The target is a bacterial N-acetyltransferase domain-containing protein.

Target sequence: MLRLEKVNGKNVWDIVKLEVSNDQKNFVAANDISIIEAYTAITGNGYAFPFGIYEDDVPVGFLMIGFDADNYWENAPKIAKGNYNLWRPMIDRNYQGKGLGRKAVRLALDFINTFPCGAAEYCWLSYEPENDVARQLYSSFGFAETDEKDGEELIAVLKL

Starting minibinder: SAVLLELLFRSIEKRPDEDAGASLLEMLFRGGPPEDVFEGIARHAETDPRFRRIFEAALERARR

The predicted pose of the binder on its target:
């Protein structure tokens, strides 16, 4: 059974050991960097929810959920204002190819749809233009690419 | 908190690029870290010369 578990002092050391395949490392930051960034969002009066992804009691991945990123991120895209985002999703290389990424995105959207930071119209995310795996995965959930970019990354949105 | 400090120190130590470490600390300092977190970082810089360089660079960037 796949579940999300909040990153905490008990599990952080297992989660930071997870790594994507070498050909994927340009598309996602290492988990230690992502967790430190989540902390800086929280101390900047923002919202960040770092999660370990667990299959049974085994950590297999990581993702973060954010809200209203323009409140603490000066270069945040316009879509970020008052909306949720999914960022830094990864599945460890030893667990890929088993549909776990799709299940993790479903769990993240289920969490977002509980509106932990209040109601919002959209969930947004971004990915590199050449990341065809991400594009196909998110399109299958109904994310639609927009004209807005986050740096060089394409922004896609899902109406909640 | 001790877990955040340990994670931060390990993350900077495993990366040879001192500019990357300075950028990471700069981001944390601009966010207004709790006093005990800042003091823990400063104490570590007193005993590790490489970390001290990174710490001092981050302070200068954050004061800009």
């Amino acid at each position: 059974m796949l579940r999300l578990e909040k990153v905490n002092g008990k599990n952080v050391w297992d989660i930071v050991k997870l790594e994507v395949s070498n050909d994927q490392k340009n598309f996602v930051a290492a988990n230690d960097i992502s967790i430190i960034e989540a902390y800086t969002a929280i101390t900047g009066n923002g919202y960040a929810f770092p999660f370990g992804i667990y299959e049974d009691d085994v950590p297999v991945g990581f993702l973060m959920i954010g809200f209203d990123a323009d409140n603490y991120w000066e270069n945040a895209p316009k879509i970020a204002k008052g909306n949720y985002n999914l960022w830094r999703p990864m599945i460890d290389r030893n667990y890929q190819g088993k549909g776990l990424g799709r299940k993790a995105v479903r769990l993240a959207l289920d969490f977002i749809n509980t509106f932990p930071c209040g109601a919002a119209e959209y969930c947004w995310l971004s990915y590199e233009p050449e990341n065809d795996v991400a594009r196909q995965l998110y399109s299958s959930f109904g994310f639609a690419e927009t004209d807005e970019k986050d740096g060089e990354e394409l922004i896609a949105v899902l109406k909640l | 908190s001790a877990v955040l400090l340990e994670l931060l120190f390990r993350s900077i130590e495993k990366r040879p690029d001192e500019d990357a470490g300075a950028s990471l600390l700069e981001m944390l300092f601009r966010g207004g870290p709790p006093e005990d977190v800042f003091e823990g970082i400063a104490r570590h810089a007193e005993t590790d010369p490489r970390f001290r360089r990174i710490f001092e660079a981050a302070l200068e960037r954050a004061r800009r």

Every structure and binding outcome here is a prediction from computer modelling, and none has been measured.

Is a design with L4K, R10Q and K14E predicted to bind more weakly or more strongly than the starting one? Much more weakly, the prediction says. On the binder's first helix, L4 packs against the target's Y39, R10 rests on its W13, and K14 forms a salt bridge with its D32. The variant has no reliable bound pose, perhaps because it puts a charge in a hydrophobic spot and sets one acid against another. The starting sequence remains the working design.

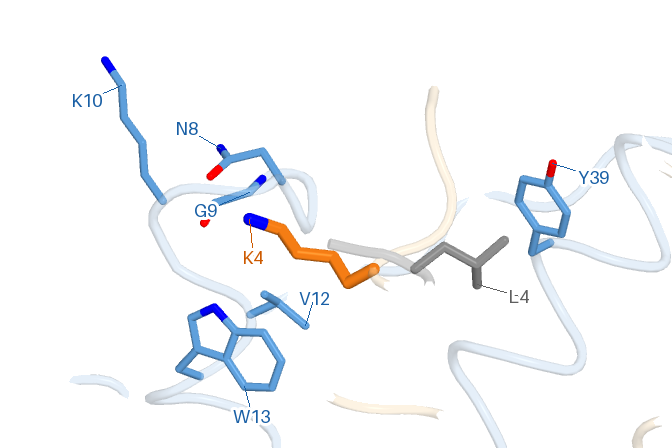
L4K laid onto the earlier pose near the target's G9, W13 and Y39, with the old side chain gray, the new one orange and target residues blue. In every panel, a dashed line is a polar contact in that particular model; the description keeps to bonds found in a majority of the models.

Is the combination of L7W, R10A and S11R an upgrade? No, it is a large predicted downgrade. The binder's L7 nestles among the target's W13, D32, I35 and I36, while S11 hydrogen-bonds to D32. Two much bigger side chains may not fit there, and alanine offers W13 less surface than R10 does. The model cannot place this variant with confidence.

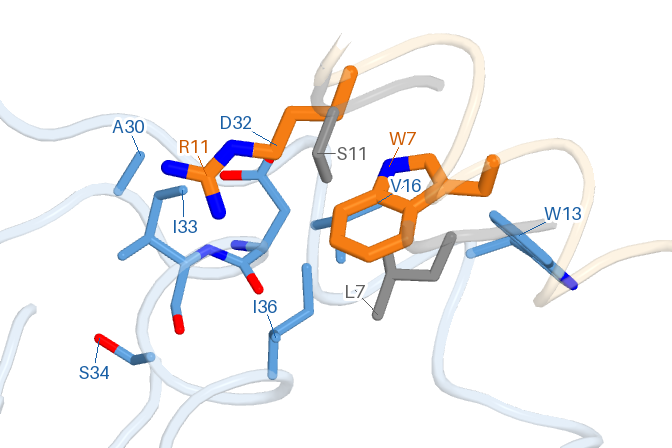
L7W and S11R laid onto the earlier pose beside the target's W13, D32 and I36.

Which way does predicted affinity move with R10M and K14Y? Sharply downward in the model, with no convincing complex. Methionine could plausibly lie against the target's W13 as arginine does, but tyrosine cannot replace the salt bridge to D32. Losing two positive charges near that acid may be the problem.

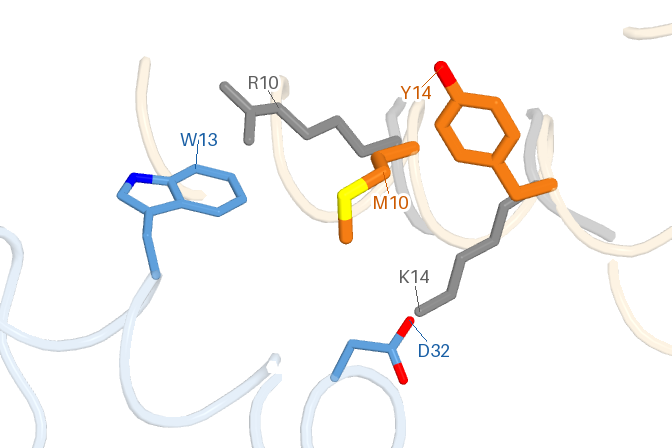
R10M and K14Y with the target's W13 and D32.

Would R15H, L24P and V37T weaken or strengthen modelled binding? Most likely weaken it, by a lot. The binder's R15, in a loop, pairs with the target's D32 and touches I33. Its L24, on the second helix, packs against I36, and its V37, on the third, grazes Y39. Histidine is usually uncharged and proline tends to break helices, so either could explain why no dependable pose emerges.

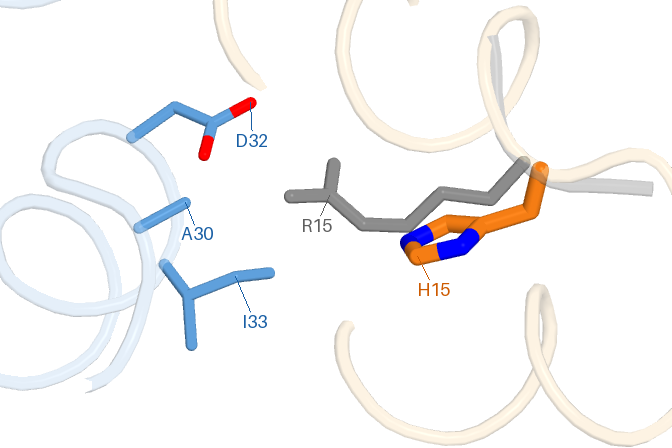
R15H beside the target's A30, D32 and I33.

Are M27L and P34L an upgrade? More of a sidegrade, as predicted binding is about the same. On the binder's second helix, leucine covers the target's E37 and T40 just as M27 does. The loop residue P34 only brushes the target's Y39 and T43, whereas L34 makes a backbone hydrogen bond to Y39. The binder's L8 also reaches I36. These additions bring no clear benefit, and the working design stays as it is.

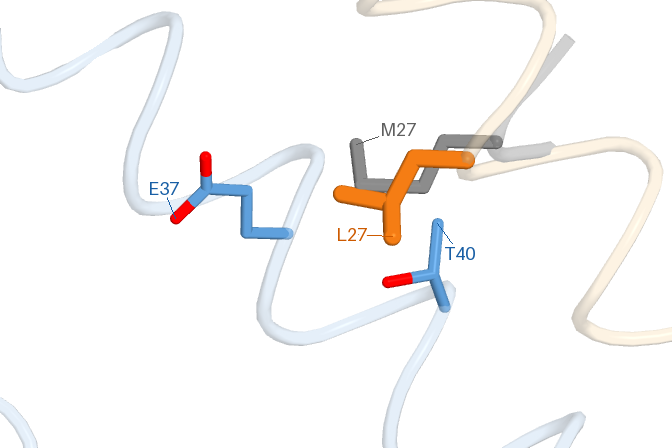
M27L with the target's E37 and T40.

Where do S11K and L24I take the computed affinity? Far downward, by prediction, leaving no trustworthy pose. Lysine might seem a good partner for the target's D32, but it is much longer than the serine that hydrogen-bonds there and may lack room. Isoleucine branches closer to the backbone than leucine, which could also disturb the packing on the target's I36.

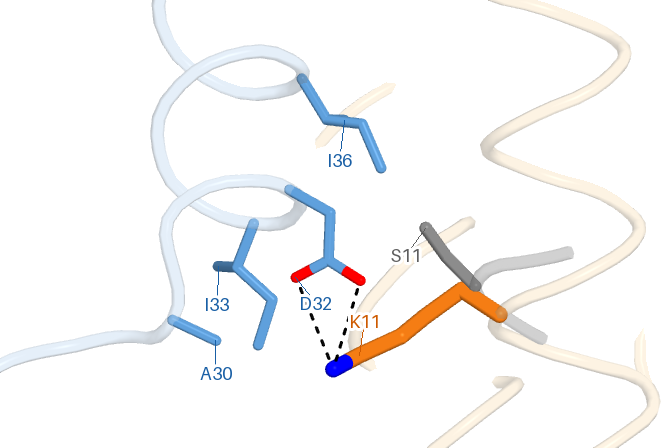
S11K near the target's D32, I33 and I36.

Is the R15N and M27L variant expected to bind more weakly or more strongly? Much more weakly, the model predicts, and its placement is uncertain. Leucine at binder position 27 has already been tolerated alongside P34L, so suspicion falls on R15N. Short, neutral asparagine cannot reproduce arginine's salt bridge to the target's D32.

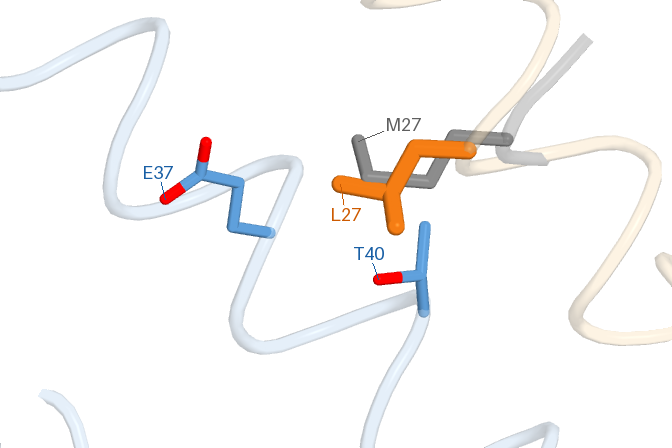
M27L beside the target's E37 and T40.

Do L7E and K14E make an upgrade? No, a steep downgrade in the model, which finds no credible pose. One glutamate lands among the target's hydrophobic W13, I35 and I36, and the other replaces a lysine paired with D32. Both probably bring negative charge too close to that aspartate.

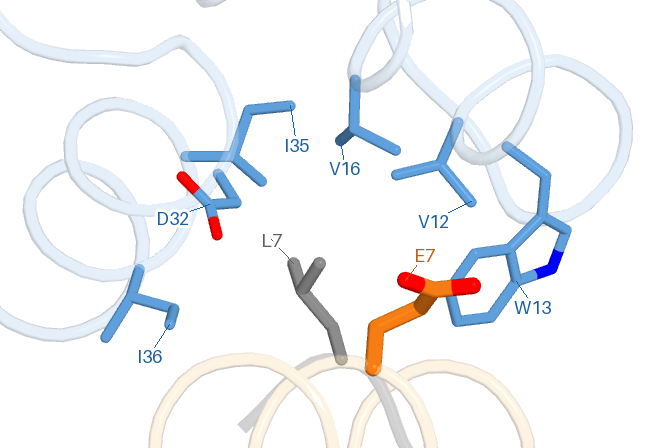
L7E laid onto the earlier pose among the target's W13, D32, I35 and I36.

Which direction does modelled affinity take with L7V and L24F? It is predicted to fall a long way, and the binder has no well-defined position. Both substitutions stay hydrophobic, so shape is the likelier issue. Valine may not fill the space L7 occupies between the target's W13 and I36, while phenylalanine may crowd I36.

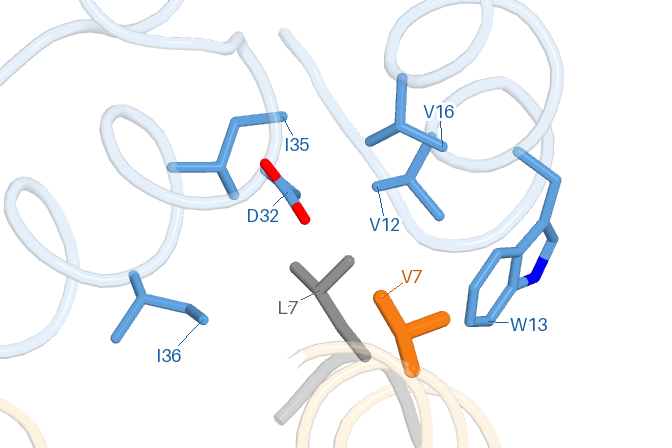
L7V laid onto the earlier pose among the target's W13, I35 and I36.

Would L4N, S11D and R15L loosen or tighten predicted binding? They are expected to loosen it greatly. Asparagine is a poor substitute for leucine against the target's Y39. Meanwhile, the target's D32 would get an acidic neighbour in place of serine and lose its arginine partner. Any of these could account for the lack of a reliable pose.

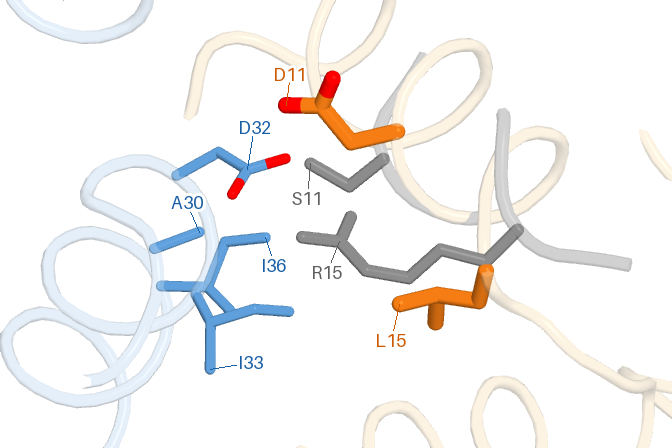
S11D and R15L laid onto the earlier pose near the target's D32 and I33.

Is S11W with R15K an upgrade? No, it is a major predicted downgrade, again without a convincing complex. Tryptophan is probably too bulky for serine's place beside the target's D32. Lysine keeps the charge of R15, though it may not match arginine's reach to D32 and I33.

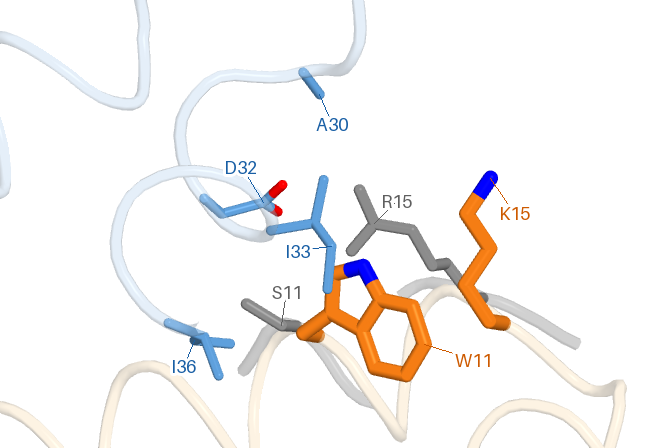
S11W and R15K near the target's D32, I33 and I36.

Which way do V3Y and S11A move the computed affinity? Upward, the model predicts. Near the start of the binder's first helix, V3 touches only the target's G9, while tyrosine spreads across N8, G9 and V12. Alanine gives up the hydrogen bond to D32 but still packs against it, and the binder's L8 gains contact with I36. The broad ring plausibly adds useful surface, and position 11 seems to need smallness more than polarity. Both substitutions enter the working design.

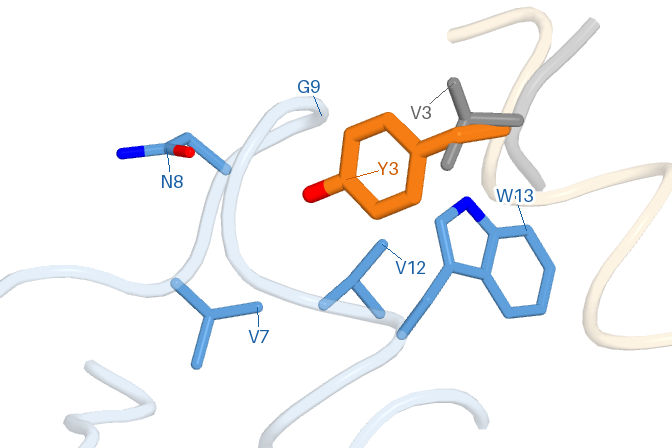
V3Y with the target's N8, G9 and V12.

Is adding L4F and P34E predicted to give weaker or stronger binding? Stronger, the prediction says. Phenylalanine keeps leucine's contact with the target's Y39 and extends to I36. In the working design, P34 rests on the target's T43, whereas glutamate packs on Y39 and hydrogen-bonds to it, including through the backbone. The binder's L7 also picks up V12, and its G31 forms a backbone hydrogen bond to T43. Fuller engagement of Y39 may explain the gain, though the credit cannot be divided. Both substitutions are kept.

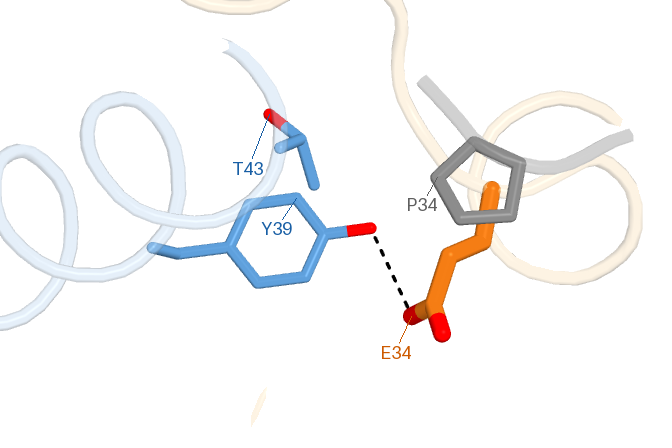
P34E with the target's Y39 and T43.

Are E6D and K14F an upgrade? No, they are a large downgrade by prediction. On the binder's first helix, the shorter aspartate still touches the target's W13, as E6 does. Phenylalanine, however, loses the salt bridge to D32 and finds no lasting contact of its own. That makes K14F the likelier cause, in keeping with the earlier designs that replace this lysine.

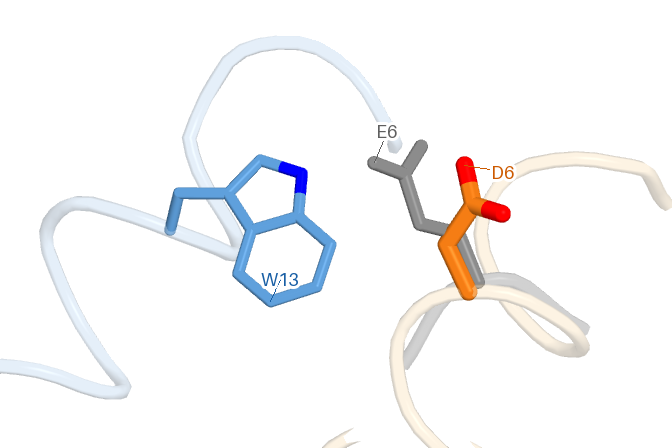
E6D beside the target's W13.

Where does predicted affinity go with R10A and E34R? Well down, according to the model. Alanine still touches the target's W13, but arginine at 34 keeps only the backbone hydrogen bond to Y39, dropping glutamate's other bond and its packing. Elsewhere, the binder's E6 loses W13, L7 loses I36, and R15 loses its salt bridge to D32. The first helix appears to sit less snugly, and either substitution could be responsible.

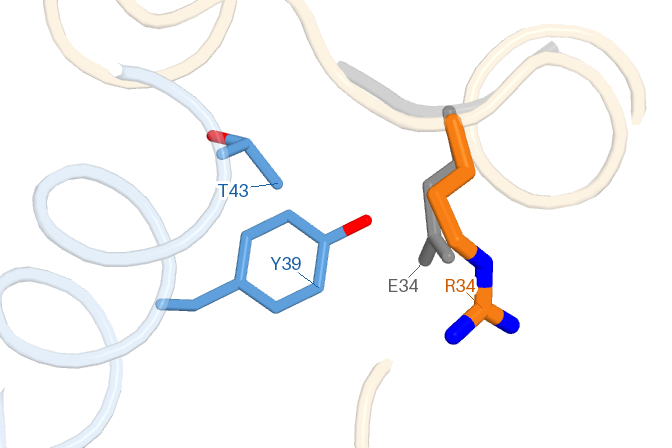
E34R with the target's Y39 and T43.

Is a design with L28V, R30K and A58G expected to bind more weakly or more strongly than the working design? More strongly, the model predicts. On the binder's second helix, L28 packs on the target's Y39 and T40, while valine keeps only T40. Neither position 30, on the same helix, nor 58, on the fourth, holds a steady target contact before or after. The binder's G31 gains a backbone-to-backbone hydrogen bond with the target's G44. A smaller residue at 28 might let the helix settle closer, but the contacts do not establish the cause. All three substitutions are carried forward.

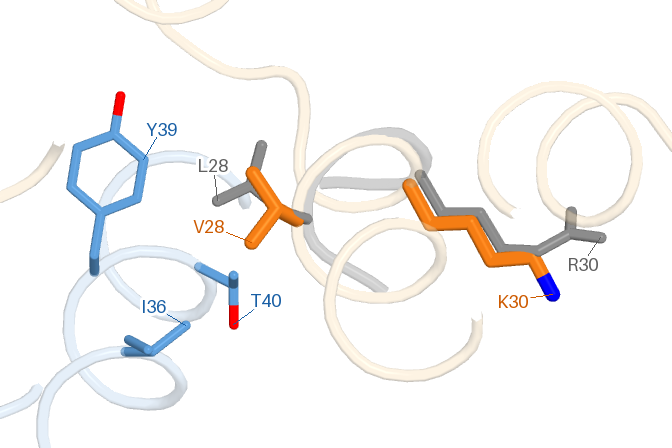
L28V and R30K near the target's I36, Y39 and T40.

That design is the best overall. It carries V3Y, L4F, S11A, L28V, R30K, P34E and A58G, and is predicted to bind far better than the start, with a confidently modelled interface.

Final sequence: SAYFLELLFRAIEKRPDEDAGASLLEMVFKGGPEEDVFEGIARHAETDPRFRRIFEAGLERARR

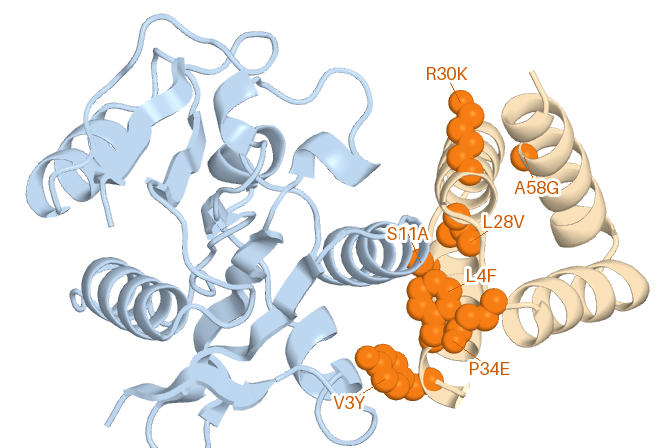
The final complex, with the target pale blue, the binder pale orange and side chains that differ from the start as orange spheres.

So what does this target want? The predictions favor hydrophobic cover for its W13, I36 and Y39, together with positive charge at its D32. On the binder, that means leucine at 7 in the middle of the interface, leucine at 24 against I33 and I36, and both K14 and R15 paired with D32. Position 11, also beside D32, does best small. E6 and R10 lie against W13, and methionine or leucine at 27 covers E37 and T40.

Around that core, the predictions favor aromatic rings at binder positions 3 and 4, reaching the target's N8, G9 and V12 and its I36 and Y39 respectively. Glutamate at 34 hydrogen-bonds to Y39, valine at 28 suffices against T40, and the backbone of G31 meets T43 and G44.

The modelled results argue against polar residues at 4, bulky or charged ones at 11, reshaping the leucines at 7 and 24, and replacing R10, K14 or R15. Since every design changes more than one residue at once, these preferences are firmer as a pattern than for any single substitution.